Shaping a minibinder against nitrilotriacetate monooxygenase

The target was nitrilotriacetate monooxygenase from Pseudomonadota: MADINPRDLRDAFGSFATGVTVVTALCKVDSIVEVPVAMTANSFCSVSLDPPLVLWSIDKKAKSFDAFSQSRHFAVHILHGGQEELSSICATRNADKFANETWRSGIEGVPILNDYITCFQCSVEHQYDGGDHQIIVGRVLDFDNNERESHTNPLLFYRGKYTKVA

The starting design was a 65-residue minibinder: SMTLREKVEAAYDKVGDREIFVKAFKVAFALGTEDYPAPEEVTLEDIEDFIKEQGSTSLLDHILR

Predicted starting complex, target first:
Amino acid sequence: MADINPRDLRDAFGSFATGVTVVTALCKVDSIVEVPVAMTANSFCSVSLDPPLVLWSIDKKAKSFDAFSQSRHFAVHILHGGQEELSSICATRNADKFANETWRSGIEGVPILNDYITCFQCSVEHQYDGGDHQIIVGRVLDFDNNERESHTNPLLFYRGKYTKVA
Amino acid sequence: SMTLREKVEAAYDKVGDREIFVKAFKVAFALGTEDYPAPEEVTLEDIEDFIKEQGSTSLLDHILR
Repeated sequence: MADINPRDLRDAFGSFATGVTVVTALCKVDSIVEVPVAMTANSFCSVSLDPPLVLWSIDKKAKSFDAFSQSRHFAVHILHGGQEELSSICATRNADKFANETWRSGIEGVPILNDYITCFQCSVEHQYDGGDHQIIVGRVLDFDNNERESHTNPLLFYRGKYTKVA
Repeated sequence: SMTLREKVEAAYDKVGDREIFVKAFKVAFALGTEDYPAPEEVTLEDIEDFIKEQGSTSLLDHILR
């Protein structure tokens, strides 16, 4: 049986270009304090039209893992090419991910960012063990195509680097 | 108009519990155990210093809304 080198596998995964998302939730700390959280993810995928389902996966070692895995609602923001800085900030530990971003309250108080191509507001439908990641399946409760930004190129992630449609 | 110290103290008073207040900061900034000590060891000055390093009071402003 051949050993699979994790670094080689990650590089092979990188040959599949993805969009980039920022996932948000409102974490209720001991039901007393509500804390907005955000995380960059390139694992977003559509699952089903009926029922309307999407998924993303979160690394079990992520510092925000408990916040997302324990939240009952989240929002997914598909980013455009002008949002590389937002993506980098929301991928960084020990940073105020909302320092330079305005947001509004969505369903169940979930933070909705001011700018995106498309936003999906979701309730958690299922969670599955995915090895070193947790798969979070969301039921889409509402979505918004930002008409101002619907014509911009998406922010892409390919071979470990940000890029855009030529 | 409030100083950072005053915002930290007001947010702490509104939460009313040191462990919850510290946990909220750990959640908001995605801090692990290595990045921040146990809640009983964290002072309000430590939190103030951390916020100064981040350059933003957005969490405090959210708690105080």

The site on the target included strand residues such as L26, C27, V29, the stretch from I32 to V37, and S105. Around them were A67, in a helix, and the loop residues D30, K63, S64, R93 to A99, and W103. The starting binder could not be placed on the target with confidence. Each trial mutated the running best and was compared with it. All structures and effects described here came from computation, with no experimental measurement.

1. The first trial changed A to G at position 28, in the binder's second helix, and was expected to reduce affinity. Neither version had a reliable pose, so contacts could not explain the result. Glycine generally destabilizes helices, which may have mattered. The starting design remained the running best.

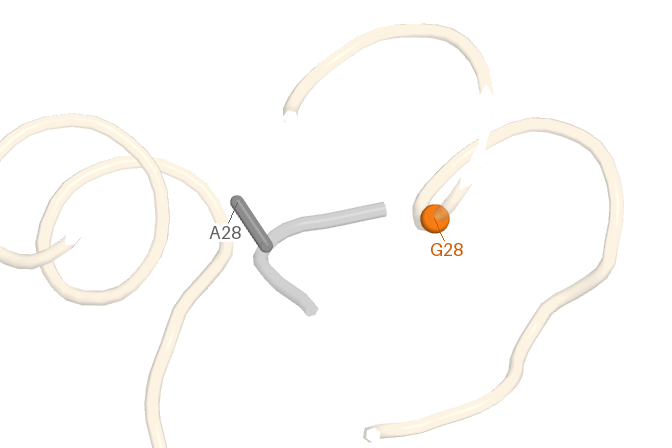
A to G at position 28, with the old binder laid onto the new pose and no target residue near enough to draw; close-ups show old side chains in gray, new ones in orange and target residues in blue. The close-ups each come from a single predicted structure, whose polar contacts are dashed; the text follows the consensus of the predictions, so the two can differ.

2. S to M at position 58, in the fourth helix, was also expected to reduce affinity. It traded a small hydroxyl side chain for a long, nonpolar one. With the binder's placement still uncertain, no interaction could be blamed, and the serine stayed.

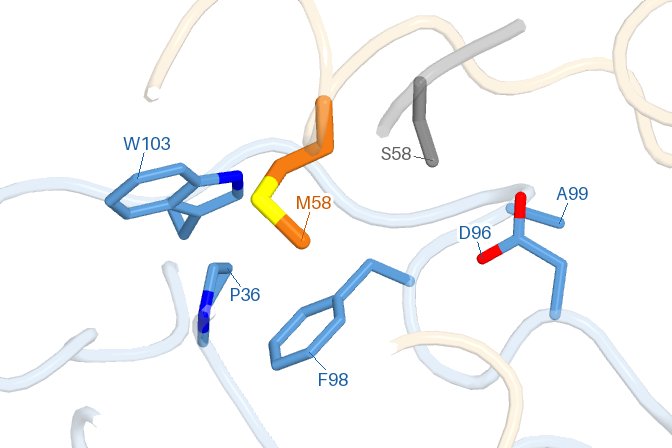
S to M at position 58, with target P36, D96, F98, A99 and W103.

3. Two mutations came together in the second helix, K to W at position 23 and F to Y at position 29, and the pair was expected to lower affinity. One replaced a charge with a bulky ring, and the other added a hydroxyl. No dependable pose emerged and their effects could not be separated, so both were dropped.

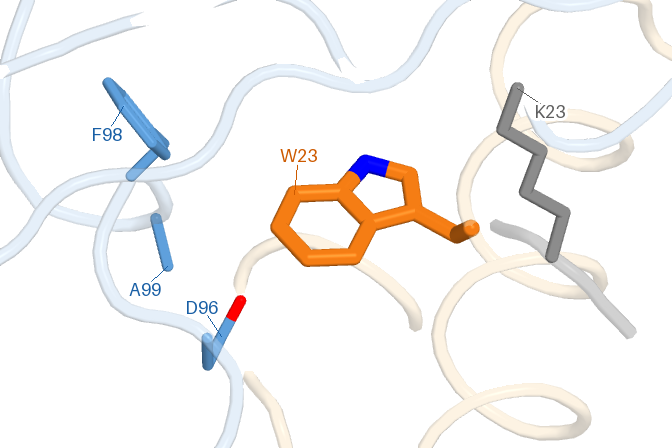
K to W at position 23, with the old binder laid onto the new pose, near target D96, F98 and A99.

4. D to H at position 35, in a binder loop, left the expected affinity essentially unchanged. Removing this negative charge did not settle the binder onto the target, and the starting design was kept.

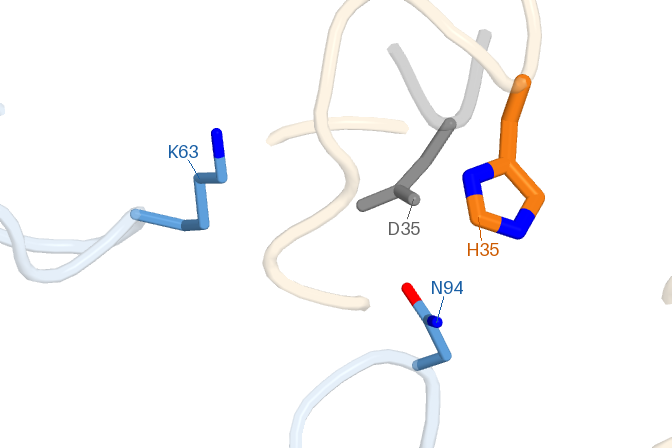
D to H at position 35, with target K63 and N94.

5. A to F at position 28 was expected to enhance affinity greatly. For the first time the binder took a well-defined pose, with the new ring resting against target V35, P36, D96 and F98. Those residues spanned a strand and a loop and offered a largely nonpolar surface. The ring probably anchored the binder by covering an area that alanine or glycine could not reach. This design became the running best.

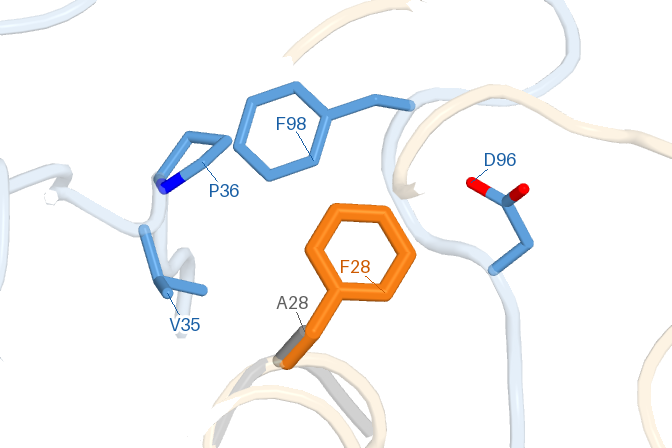
A to F at position 28, with target V35, P36, D96 and F98.

6. With D to Y at position 35, the expected affinity stayed about level. The aspartate had formed a salt bridge with target R93, whereas tyrosine lay against target N94. Binder F29 gained a backbone hydrogen bond with target A95, but it and binder F50 lost their packing on N94, and binder E34 lost its salt bridge to target K63. Gains and losses seemed to cancel, and the aspartate was retained.

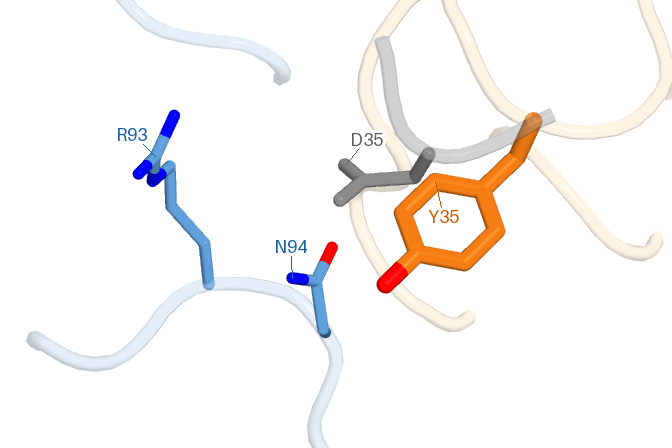
D to Y at position 35, with target R93 and N94.

7. A to V at position 30, in a loop, together with Q to N at position 54, in the third helix, was expected to reduce affinity. Residue 30 shifted its contact from target R93 to K63. The glutamine had hydrogen-bonded to the backbone of target N94 and D96, but asparagine, one carbon shorter, only grazed N94. Binder F29 and F50 also lost their packing on N94, although binder L59 gained contact with target V35. A looser hold on the target loop was a plausible cause, and neither mutation was kept.

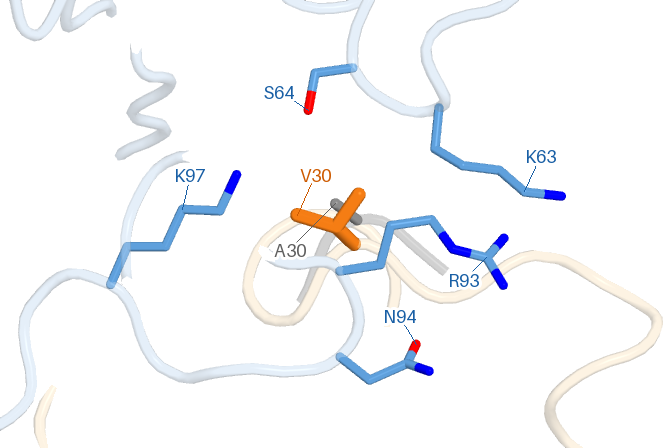
A to V at position 30, with target K63, S64, R93, N94 and K97.

8. On its own, A to V at position 30 was again expected to reduce affinity. Valine kept the contact with target R93 and added K63, but binder F50 came away from target N94. The branched side chain may have crowded this polar edge of the site. Since valine alone was unfavorable, the previous result could not be pinned on the asparagine. Alanine stayed.

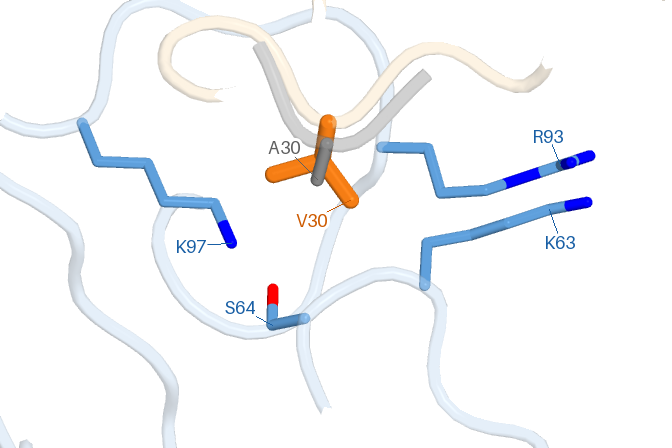
A to V at position 30, with target K63, S64, R93 and K97.

9. F to V at position 28 was expected to reduce affinity sharply. The ring's contacts with target V35, P36, D96 and F98 gave way to an uncertain pose. Valine is hydrophobic too, so the position apparently needed size and reach as well as nonpolar character. Phenylalanine was kept.

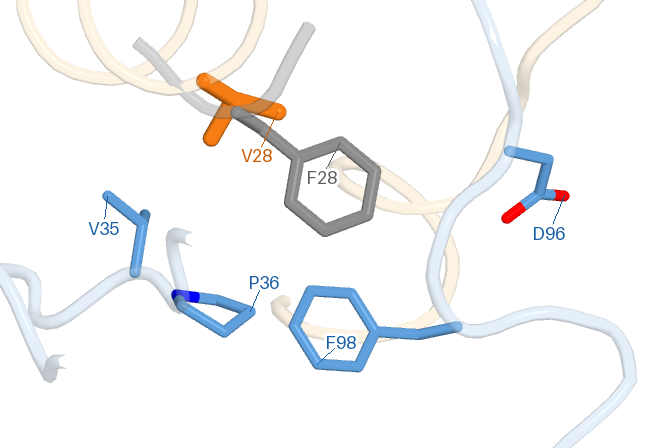
F to V at position 28, with target V35, P36, D96 and F98.

10. A to V at position 24, in the second helix, made little difference to the expected affinity. Alanine had only brushed target V29, V33 and V35, and valine packed against all three. Meanwhile binder I20 lost its contact with target I32, which perhaps offset the closer fit. The running best did not change.

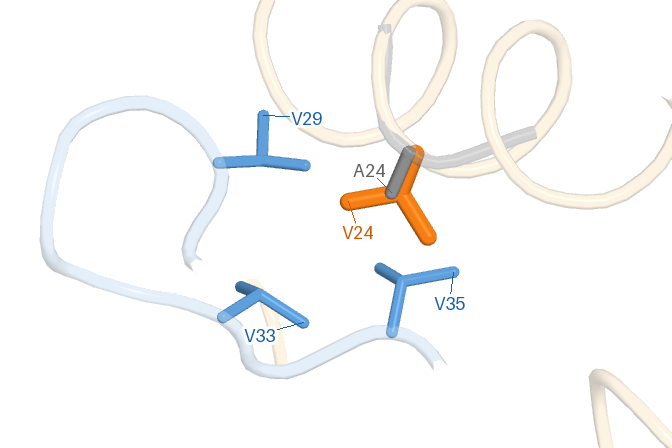
A to V at position 24, with target V29, V33 and V35.

11. This trial combined I to T at position 20 with H to Y at position 62, and was expected to enhance affinity. In the second helix, threonine kept the isoleucine's contacts with target D30 and I32, added V29 and hydrogen-bonded to D30. In the fourth helix, tyrosine gave up the histidine's hydrogen bond to the backbone of target E34, but extended its packing from P36 to L26 and W103 as well.

Elsewhere, binder R65 gained a salt bridge with target E34, binder S56 left target A99, and binder D17 came close to the like charge of target D30. A hydroxyl beside an aspartate and a larger ring on a nonpolar patch both made chemical sense, so neither mutation could take sole credit. Both entered the running best.

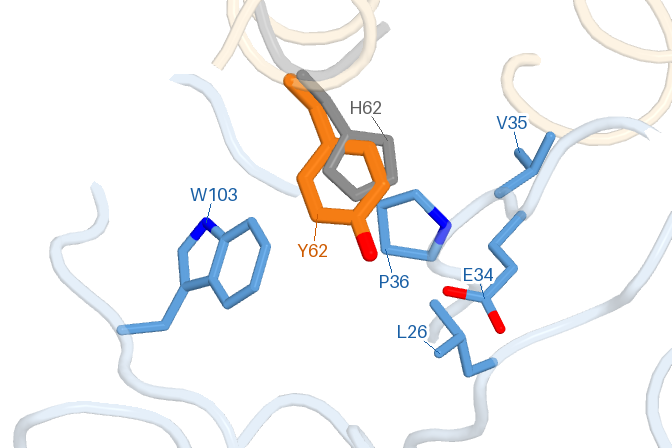
H to Y at position 62, with target L26, E34, V35, P36 and W103.

12. T to R at position 20 was expected to reduce affinity. Arginine formed a salt bridge with target D30 and touched V33, but the threonine's packing on V29 and I32 disappeared. Binder K23 lost its own salt bridge to D30, and binder I63 lost contact with target V33. The arginine seemed merely to displace an existing charge partner at the cost of a compact fit, even though binder D17 no longer sat near D30. Threonine stayed.

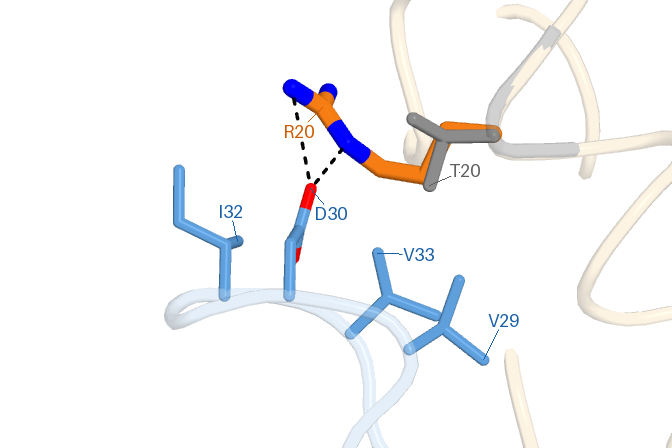
T to R at position 20, with target V29, D30, I32 and V33.

13. L to F at position 59, in the fourth helix, was expected to enhance affinity. Direct contacts explained little, since leucine had skimmed target V35 and phenylalanine only skimmed V35 and D96. Around it, binder Q54 gained a hydrogen bond to the backbone of target D96 and binder Y62 gained packing on V35, while binder F28, S56 and I63 each lost a contact. The ring may have acted indirectly, by adjusting how the helices sat. It was carried forward.

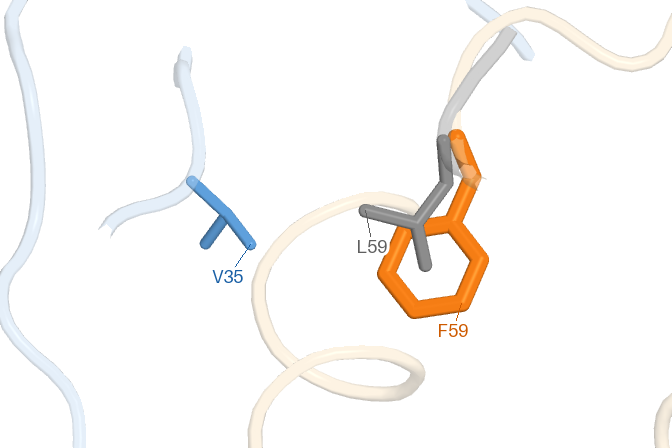
L to F at position 59, with target V35.

14. F to V at position 28, now made in the newer running best, was expected to reduce affinity. Phenylalanine had lain against target P36, D96 and F98, whereas valine reached only V35. Binder S58 also lost its packing on target F98, although binder S56 regained A99. This time the pose survived, perhaps supported by the mutations added since, but the ring was still preferred and was retained.

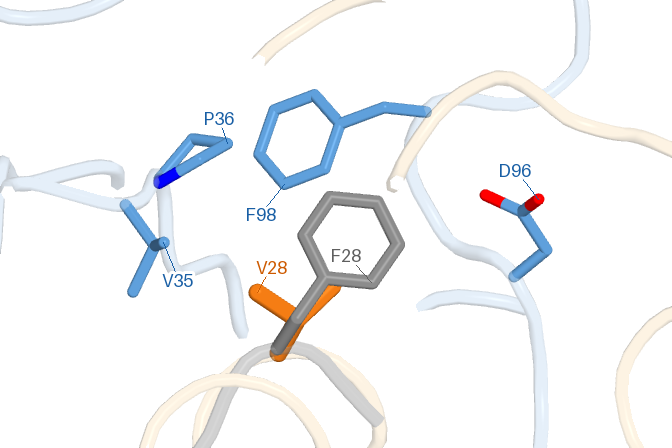
F to V at position 28, with target V35, P36, D96 and F98.

15. Changing F to Q at position 59 was expected to lower affinity. Glutamine made more direct contact than the ring had, packing on target V35 and hydrogen-bonding to the backbone of target E34, and binder V27, F28 and S56 gained contacts too. However, binder Q54 lost its hydrogen bonds to the backbone of target N94 and D96, and binder F50 left N94. That hold on the loop appeared to be worth more than the additions. Phenylalanine stayed.

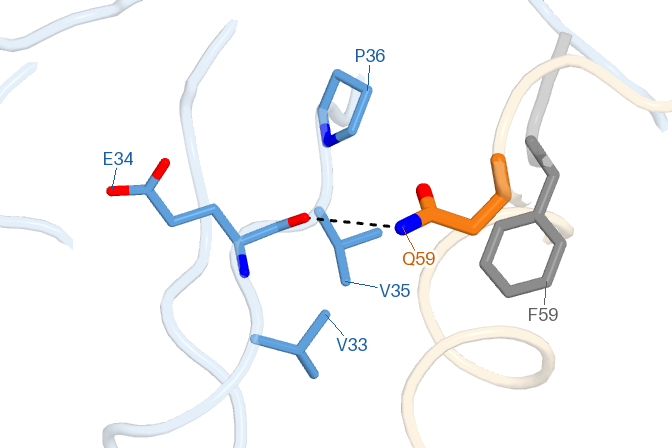
F to Q at position 59, with target V33, E34, V35 and P36.

16. F to H at position 29, paired with F to R at position 59, was expected to reduce affinity greatly. Binder F29 had packed along target N94, A95 and D96 and shared a backbone hydrogen bond with N94, while binder F59 had touched the target only lightly. With both replaced by polar side chains, the binder could no longer be placed reliably. Either mutation or both could have been responsible, and neither was kept.

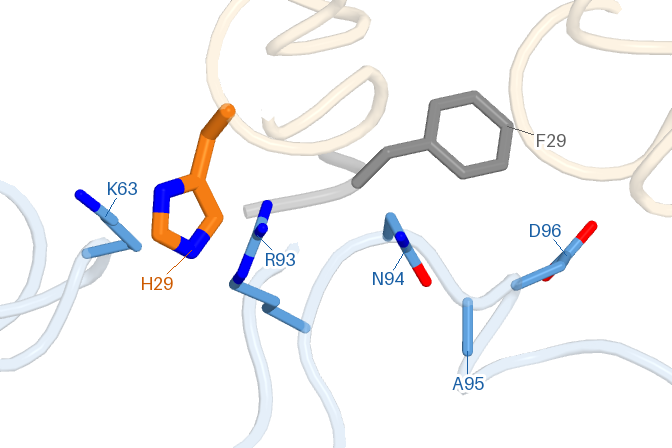
F to H at position 29, with the variant laid onto the earlier design's pose, near target K63, R93, N94, A95 and D96.

17. K to F at position 26, in the second helix, was expected to enhance affinity. Neither residue made a consistent contact with the target, so the interface offered no explanation. Better packing within the binder was one possibility, and the removal of a positive charge another. This design became the running best.

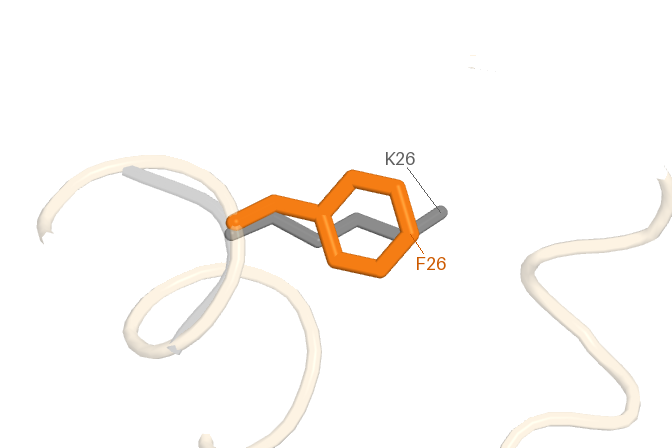
K to F at position 26, with no target residue close enough to draw.

18. After Y to L at position 62, the expected affinity was about the same. Leucine held on to target P36 and W103 but not L26 or V35. Binder F28 picked up V35, while binder S58 lost its packing on target F98 and its backbone-mediated hydrogen bonds with D96 and F98. A smaller hydrophobic side chain seemed sufficient here, but it brought no advantage, and tyrosine remained.

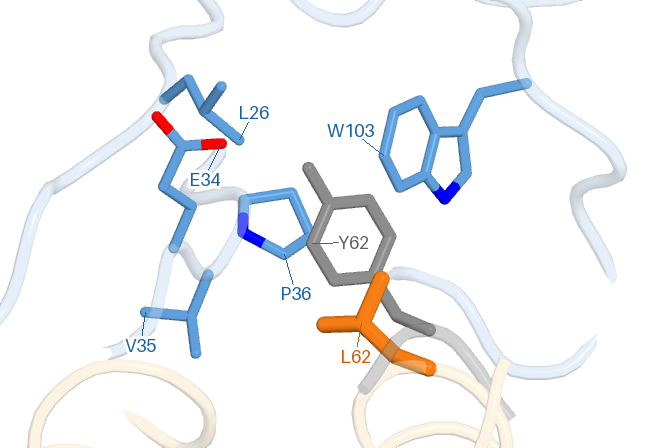
Y to L at position 62, with target L26, E34, V35, P36 and W103.

19. I to L at position 63, in the fourth helix, had no clear effect on the expected affinity. Both isomers made only glancing contact with target V33. Binder F28 gained target V35, binder Y62 lost target L26 and V35, and binder S58 lost its backbone hydrogen bond to target D96. These shifts apparently balanced, and isoleucine was kept.

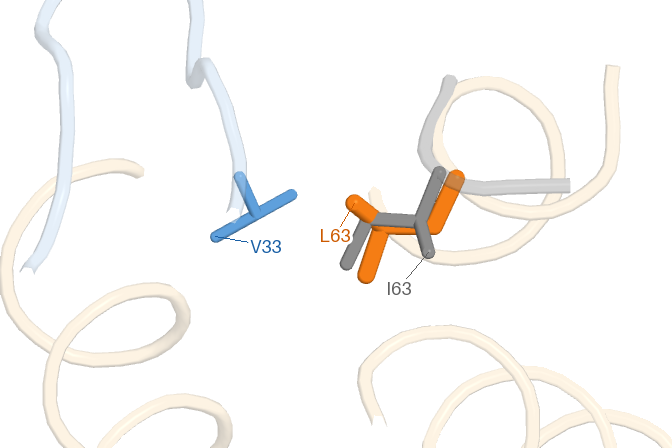
I to L at position 63, with target V33.

The best design overall came from trial 17. It had a confidently predicted interface and was expected to bind far more strongly than the starting design. It carried five mutations: I to T at position 20, K to F at position 26, A to F at position 28, L to F at position 59 and H to Y at position 62.

Its sequence was: SMTLREKVEAAYDKVGDRETFVKAFFVFFALGTEDYPAPEEVTLEDIEDFIKEQGSTSFLDYILR

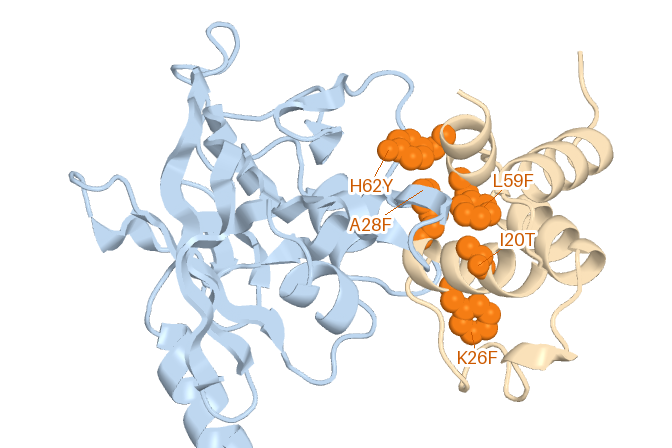
The whole final complex, with the target in pale blue, the binder in pale orange and the side chains that differ from the start as orange spheres.

So what did this target want from a binder? Above all, the predictions favored a large aromatic side chain at binder position 28, set against target P36, D96 and F98. Beside it, a hydrophobic residue at position 62, tyrosine or leucine, covered target P36 and W103. Phenylalanine was also favored at positions 59 and 26, although it made little or no direct contact there.

Along the target loop from R93 to F98, the favored design combined packing from binder F29 and F50 with hydrogen bonds from binder Q54, S56 and S58. Binder E34 and D35 paired with target R93, and E34 also with target K63, though tyrosine did about as well at position 35. At target D30, the modelled fit used a compact threonine at position 20 and a salt bridge from binder K23.

The predictions argued against small residues at position 28, valine at 30, arginine at 20, glutamine at 59, and polar replacements at 29 and 59 together. They also disfavored new contacts that came at the price of the binder's hold on the backbone of target N94 and D96.